The target was PqqD, the pyrroloquinoline quinone biosynthesis peptide chaperone from Actinomadura.

Target sequence: MGDHPGRPGQGAGRAGLQVRRAVVAAGRGRARLRAEVNAAEWRPRIRRGIVLRWDGVRESDILLMPERVVVLNPQAGQILRLCDGTRTAADISTILAERFPNAPVATEVPTFLRRIQDQGWFA

Starting minibinder: NKKFKGKSFFDYYIEPIPRKESIKLLGDPRGLSKEQSKKIYKRVEKEKLNRDQIIDLILEVAKKNQ

The predicted pose of the binder on its target:
């Protein structure tokens, strides 16, 4: 009954994790960012100064920013309306699985949230 | 609209050129400079601007760039 996926310290502890721990100690913001992407702990919230709204001209939801306009497909509009800081990523996945039972929500939600985080559009 | 590539269930694109209709309704979001954007984000936080105030501020600054 040896489960090796559950030993993060072993594989990363000497080569990967020790290097990663040293980087985390020197770059604490990076470790916090990885924890914020963790579905159980992270509560994504659209950055203040970015406005999610329906735009009648484009017939689409948009993110209105000082530097650009981002046009969303309907599903992206729905997930981003859930990103108000009150829901974990897991909560968001659960809600969207009910709304889109035939979509690959388990992979698509974390992937999308990471894309928005990487863009700097979450607080 | 074919600008979504259809490869991701949740998808977006960054609008490269403001549509003519956008200029009429929202002003021209010609892409404020990094400096202008930073000032807006800072002001939003400092003054606790609400949603409508944020929209008005962005559009007002963008209009002046015309």
């Amino acid at each position: 009954m040896g489960d090796h996926p559950g030993r993060p310290g072993q594989g990363a502890g000497r080569a990967g994790l020790q290097v990663r721990r040293a980087v985390v100690a020197a770059g604490r913001g990076r470790a916090r960012l990885r924890a914020e992407v963790n579905a159980a702990e992270w509560r994504p919230r659209i950055r203040r100064g970015i406005v999610l709204r329906w735009d009648g001209v484009r017939e689409s939801d948009i993110l209105l920013m000082p530097e650009r306009v981002v046009v969303l497909n309907p599903q992206a509009g729905q997930i981003l309306r859930l990103c108000d800081g009150t829901r974990t990523a897991a909560d968001i996945s659960t809600i969207l699985a009910e709304r889109f039972p035939n979509a690959p929500v388990a992979t698509e939600v974390p992937t999308f949230l990471r894309r928005i985080q990487d863009q700097g559009w979450f607080a | 609209n074919k600008k979504f590539k259809g490869k991701s269930f949740f998808d977006y694109y960054i609008e490269p050129i403001p549509r003519k209709e956008s200029i009429k309704l929202l002003g021209d979001p010609r892409g404020l400079s990094k400096e202008q954007s930073k000032k807006i984000y800072k002001r939003v936080e400092k003054e606790k601007l609400n949603r409508d105030q944020i929209i008005d501020l962005i559009l007002e600054v963008a209009k002046k760039n015309q």

All structures and binding effects described here were predicted by computation, and none was measured.

Round 1 combined the binder mutations Y12->M, I14->R, L26->Y and L32->I, and was predicted to be very harmful relative to the starting design, the initial reference. Y12 had rested against target V70, L72, F112, R115, I116 and W121, I14 against target R68 and W121, and L32 against target P66, while L26 made only glancing contact. The variant could not be placed reliably. An arginine beside target R68 may have been repelled, but no single mutation could be blamed.

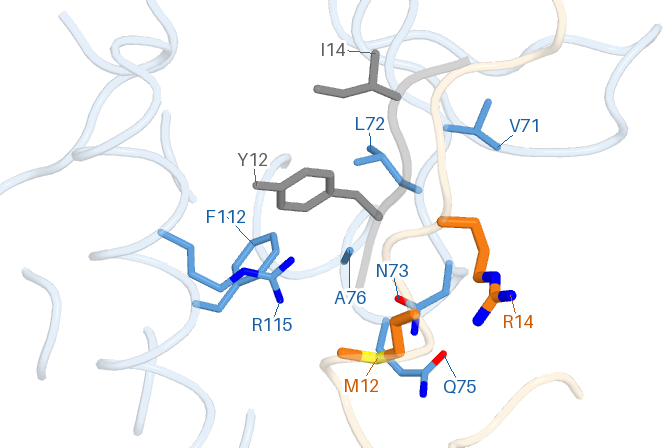
Y12->M and I14->R on the earlier pose near target L72, F112 and R115, with old side chains gray, new ones orange and target residues blue. In every panel, a dashed line is a polar contact in that particular model; some don't hold up in repeat predictions, and the text doesn't count them.

In round 2, Y13->A was predicted to be harmful. The tyrosine, on the binder's strand, had lain against target V71 and paired with its backbone. In a shifted pose, alanine paired with target N73 instead, and binder F4 lost its contacts. The larger side chain may have kept the strand in register.

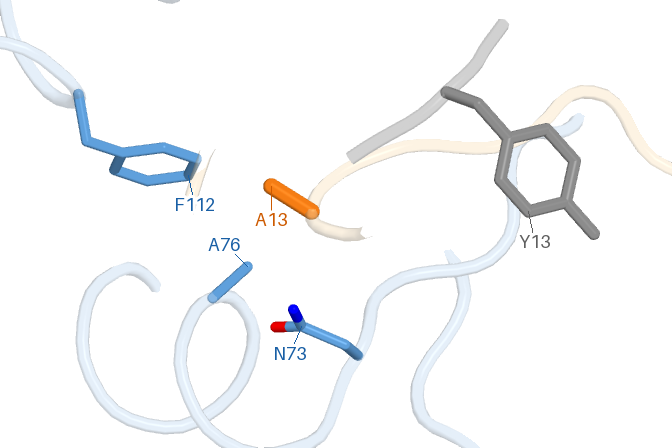
Y13->A near target N73, A76 and F112, with the old binder overlaid on the new pose.

Round 3 tried S8->N, F10->M, E15->Q and R19->N, a set predicted to be harmful. Loop residue F10 had filled a pocket of target Q75, A76, I79, L96, E108, V109 and F112; methionine reached only E108 and F112. Q15 lost the salt bridge to target R58 and the backbone pairing with target V69. Either loss could have mattered, whereas binder positions 8 and 19 had little or no contact.

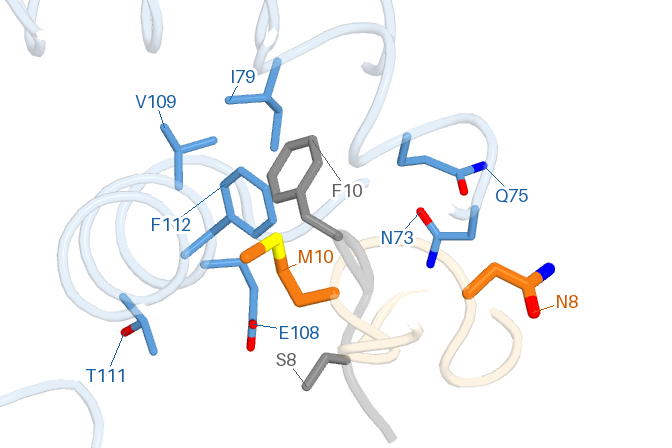
F10->M and S8->N near target N73, I79, E108 and F112.

Y41->F, in round 4, was predicted to be severely harmful. From the binder's second helix, Y41 had contacted target R47 through I50 and P66, and hydrogen-bonded to target E67. Without the hydroxyl no dependable pose emerged, suggesting that this bond helped anchor the starting arrangement.

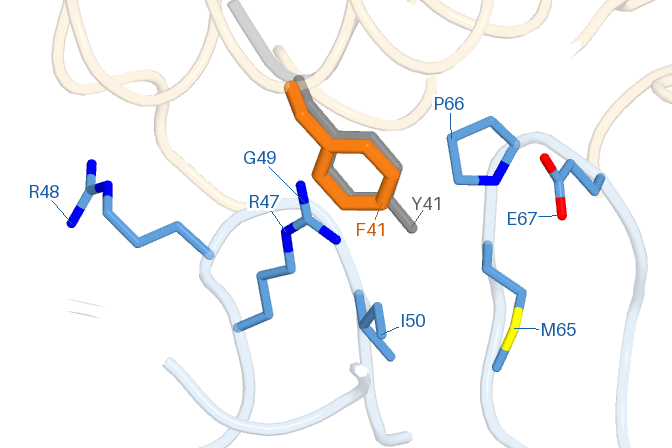
Y41->F near target R48, P66 and E67.

For round 5, I14->Y, V44->W, E45->Q and R51->K were together predicted to be very harmful. I14 had touched target R68 and W121, V44 and E45 had engaged target R48, and binder R51 had leaned on target V51. Crowding by larger rings or loss of the E45 salt bridge was plausible, but the variant's position was too uncertain to tell.

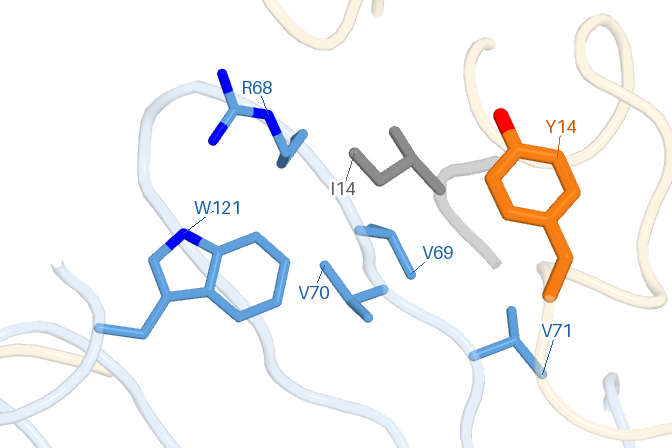
I14->Y on the earlier pose near target R68 and W121.

Round 6 introduced F4->M, which was predicted to be harmful. This loop phenylalanine had covered target V71, L72 and N73, while methionine found no lasting contact. Binder L32 also lost its backbone bond to target P66. A flat ring probably suited the surface better than a flexible chain.

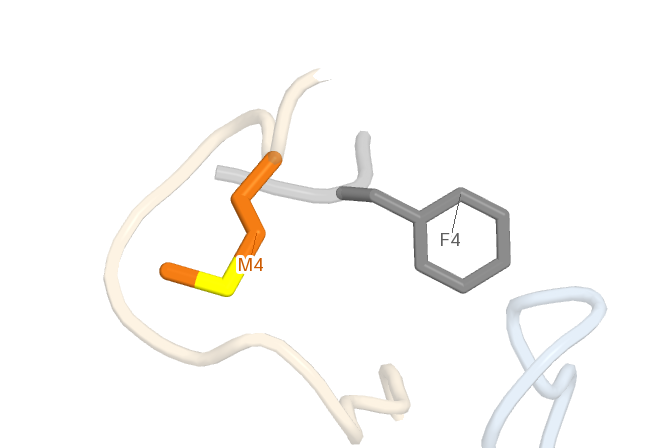
F4->M, with the old binder overlaid on the new pose.

In round 7, P29->A was predicted to be very helpful, and the variant became the reference. Proline, in the first helix, had made no stable contact; alanine met target V51. The pose shifted, bringing binder I17 to target V69 and binder R19 and S22 to target P66, which binder L32 left. Binder D11 lost its salt bridge to target R115. Proline disrupts helical hydrogen bonding, so its removal may have let the helix settle against the target.

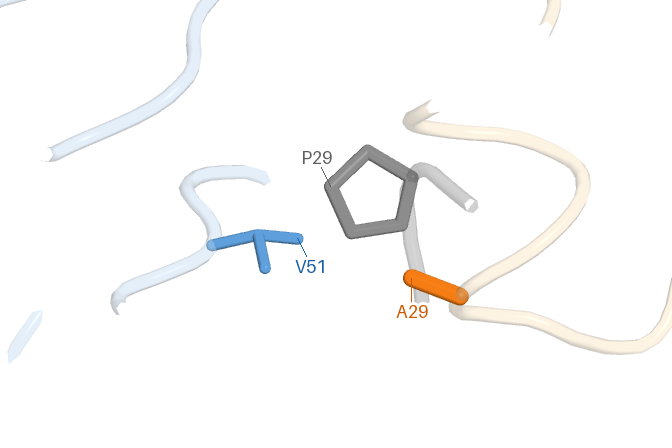
P29->A beside target V51, with the old binder overlaid on the new pose.

D56->E, the mutation in round 8, was predicted to be harmless but brought no gain and was not kept. Neither acid at this third-helix position made steady contact with the target.

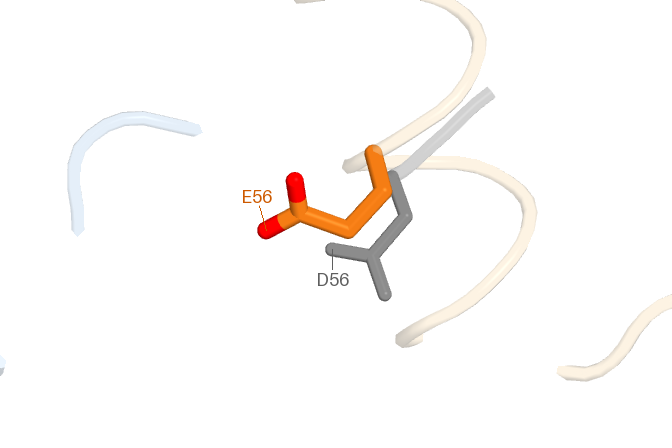
D56->E, with no target residue close enough to draw.

Round 9 tested R30->Y, predicted to be strongly harmful. The first-helix arginine had hydrogen-bonded to the backbone of target R48, despite their like charges. The tyrosine variant had no trustworthy placement. A bulky ring may have fitted poorly, though the contacts did not establish a cause.

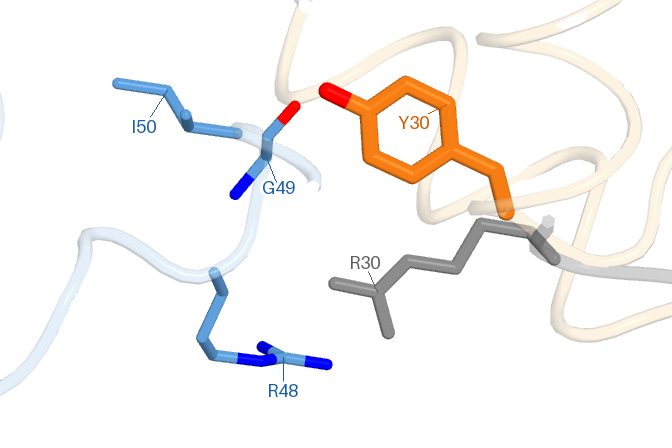
R30->Y on the earlier pose near target R48, G49 and I50.

In round 10, L26->F was predicted to be harmful. In the reference, this first-helix leucine nestled among target V51, L64, M65 and P66. Phenylalanine traded target V51 for G49, and binder R19 and S22 no longer packed against target P66. Although contacts formed elsewhere, the patch seemed to fit leucine's shape better.

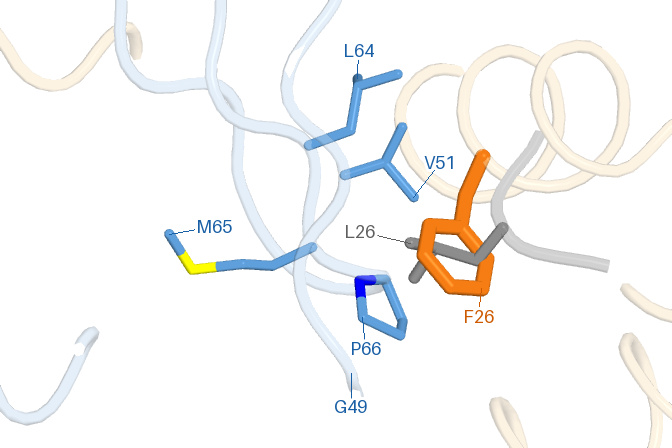
L26->F among target G49, V51, L64, M65 and P66.

The prediction for F10->E in round 11 was that it would be harmful. Glutamate stayed in the pocket but lost target L96 and put a negative charge beside target E108. Binder F9 lost its backbone bonds to target Q75 and E108, as it had in round 3. The F10 ring probably both filled the largely nonpolar pocket and steadied the loop.

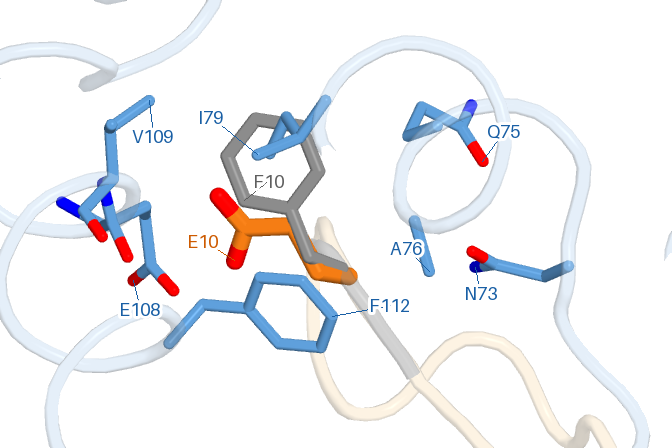
F10->E near target I79, E108, V109 and F112.

Round 12 made I55->T, which was predicted to be very harmful. From the third helix, isoleucine had pressed against target G49 and P66; threonine only grazed the latter. The pose moved, and even the distant binder F4 and F9 lost contacts. A smaller, more polar side chain apparently could not hold this helix in place.

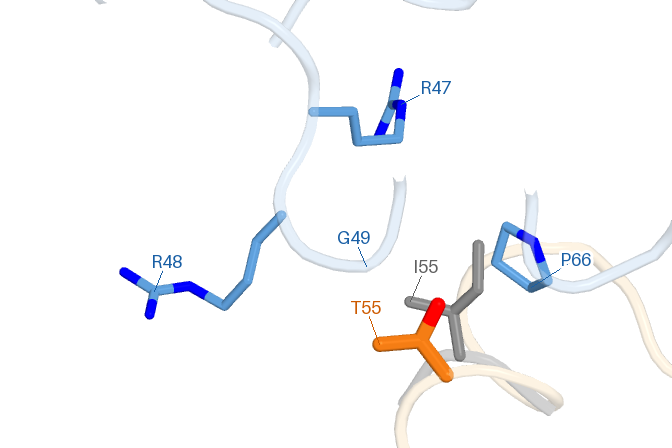
I55->T near target R47, R48, G49 and P66.

K24->F, in round 13, was predicted to be helpful and joined P29->A in the reference. Neither side chain at this first-helix position touched the target consistently. Elsewhere, binder I17 gained a backbone bond and binder R19 a salt bridge, both with target E67, while some contacts with target P66 and V71 disappeared. The benefit was presumably indirect, and the contacts did not show how it arose.

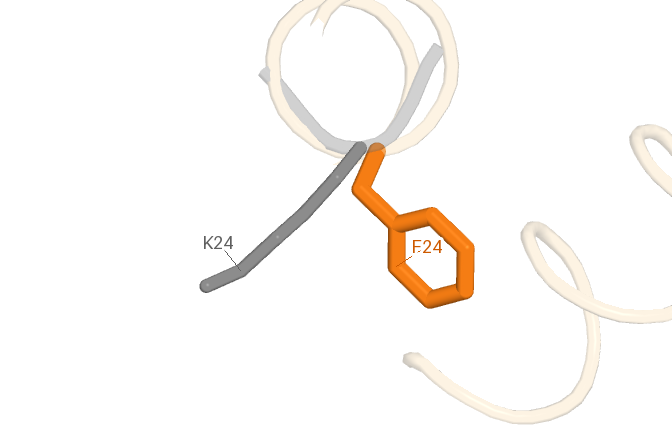
K24->F, with no target residue close enough to draw.

In round 14, Y12->F was predicted to be neutral, leaving the reference unchanged. Both rings contacted target V70, L72, F112, R115, I116 and W121. The starting design's hydrogen bond from Y12 to target Q119 was already absent, so the hydroxyl seemed dispensable.

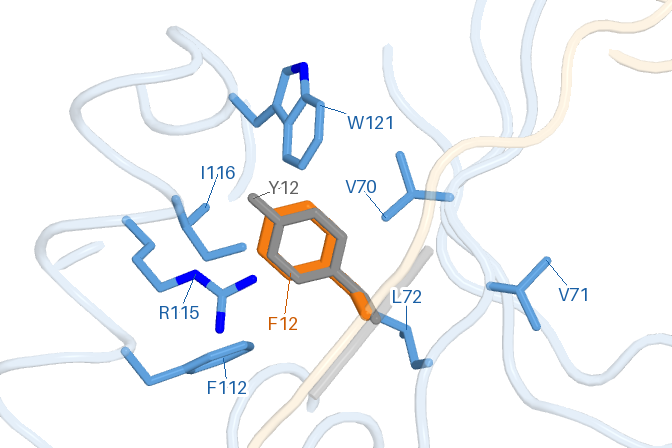
Y12->F among target V70, L72, F112 and W121.

Round 15 tried Y12->D, predicted to be severely harmful. Aspartate kept none of the ring's contacts, the binder shifted, and its F4 came away from target V71, L72 and N73. A short, charged side chain was probably unable to fill this mostly hydrophobic site and costly to bury there.

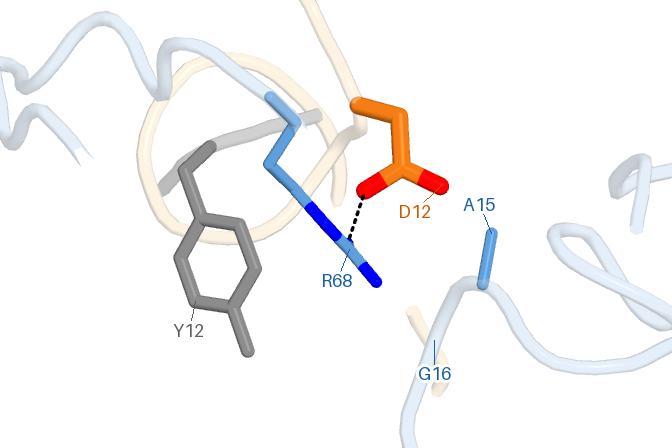
Y12->D near target A15, G16 and R68, with the old binder overlaid on the new pose.

Round 16 combined Y12->F, L25->E, R30->Q and D56->E; the set was predicted to be helpful, and all four entered the reference. F12 preserved the ring contacts. E25 exchanged leucine's contact with target L64 for a salt bridge to target R53, and E56 formed one with target R47, which D56 had only brushed. Q30 gave up the backbone bond to target R48 but removed a like charge beside it. Better charge matching was a likely explanation, although Y12->F alone and, on an earlier reference, D56->E alone had been neutral, and the other two were never isolated.

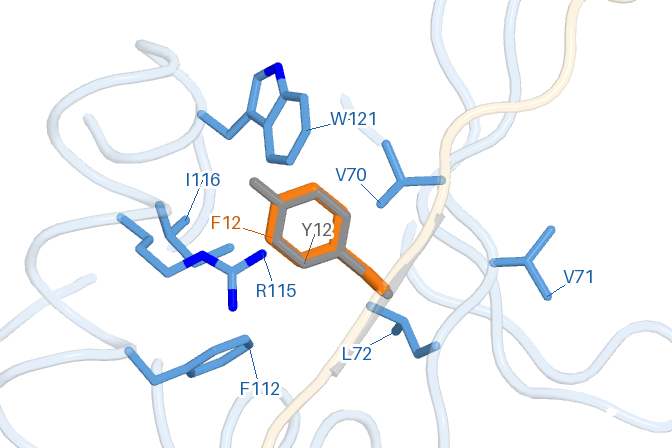
Y12->F near target L72, F112, I116 and W121.

In round 17, F9->L, E15->F, L26->E and A29->Q were jointly predicted to be very harmful. L9 lost a backbone bond to target Q75, F15 lost the salt bridge to target R58, and E26 only skimmed the hydrophobic patch that leucine had occupied. Q29 still touched target V51. A charge facing that patch was a plausible cause, but the effects could not be separated.

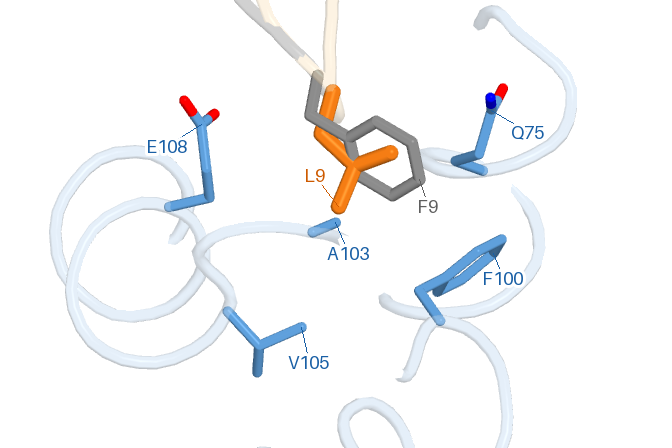
F9->L near target Q75, F100, A103 and E108.

The best design came from round 16 and was predicted to be a large improvement on the start. It carried Y12->F, K24->F, L25->E, P29->A, R30->Q and D56->E.

Final sequence: NKKFKGKSFFDFYIEPIPRKESIFELGDAQGLSKEQSKKIYKRVEKEKLNRDQIIELILEVAKKNQ

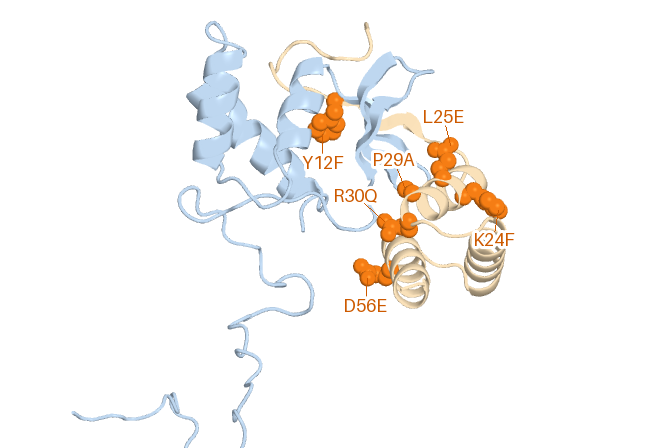
The final complex, with the target pale blue, the binder pale orange and side chains that differ from the start as orange spheres.

The predictions favored aromatic binder residues at position 4 over target V71 to N73, at 10 in the pocket around target I79 and F112, and at 12 against target V70, L72 and W121. Binder Y13 and E15 paired with the backbone of target V71 and V69. Around target G49, V51 and P66, the preference was for aliphatic helix residues: binder L26, A29 and I55. Binder F24 appeared to help indirectly. Acids at binder 15, 25 and 56 complemented target R58, R53 and R47, though evidence of benefit came only from combined mutations.

The predictions disfavored acids in the ring sites at binder 10 and 12, alanine at 13, proline at 29, the rings tried at 26 and 30, and a small polar residue at 55. The hydroxyl of binder Y41 mattered in the starting pose, but that residue lay outside the final interface.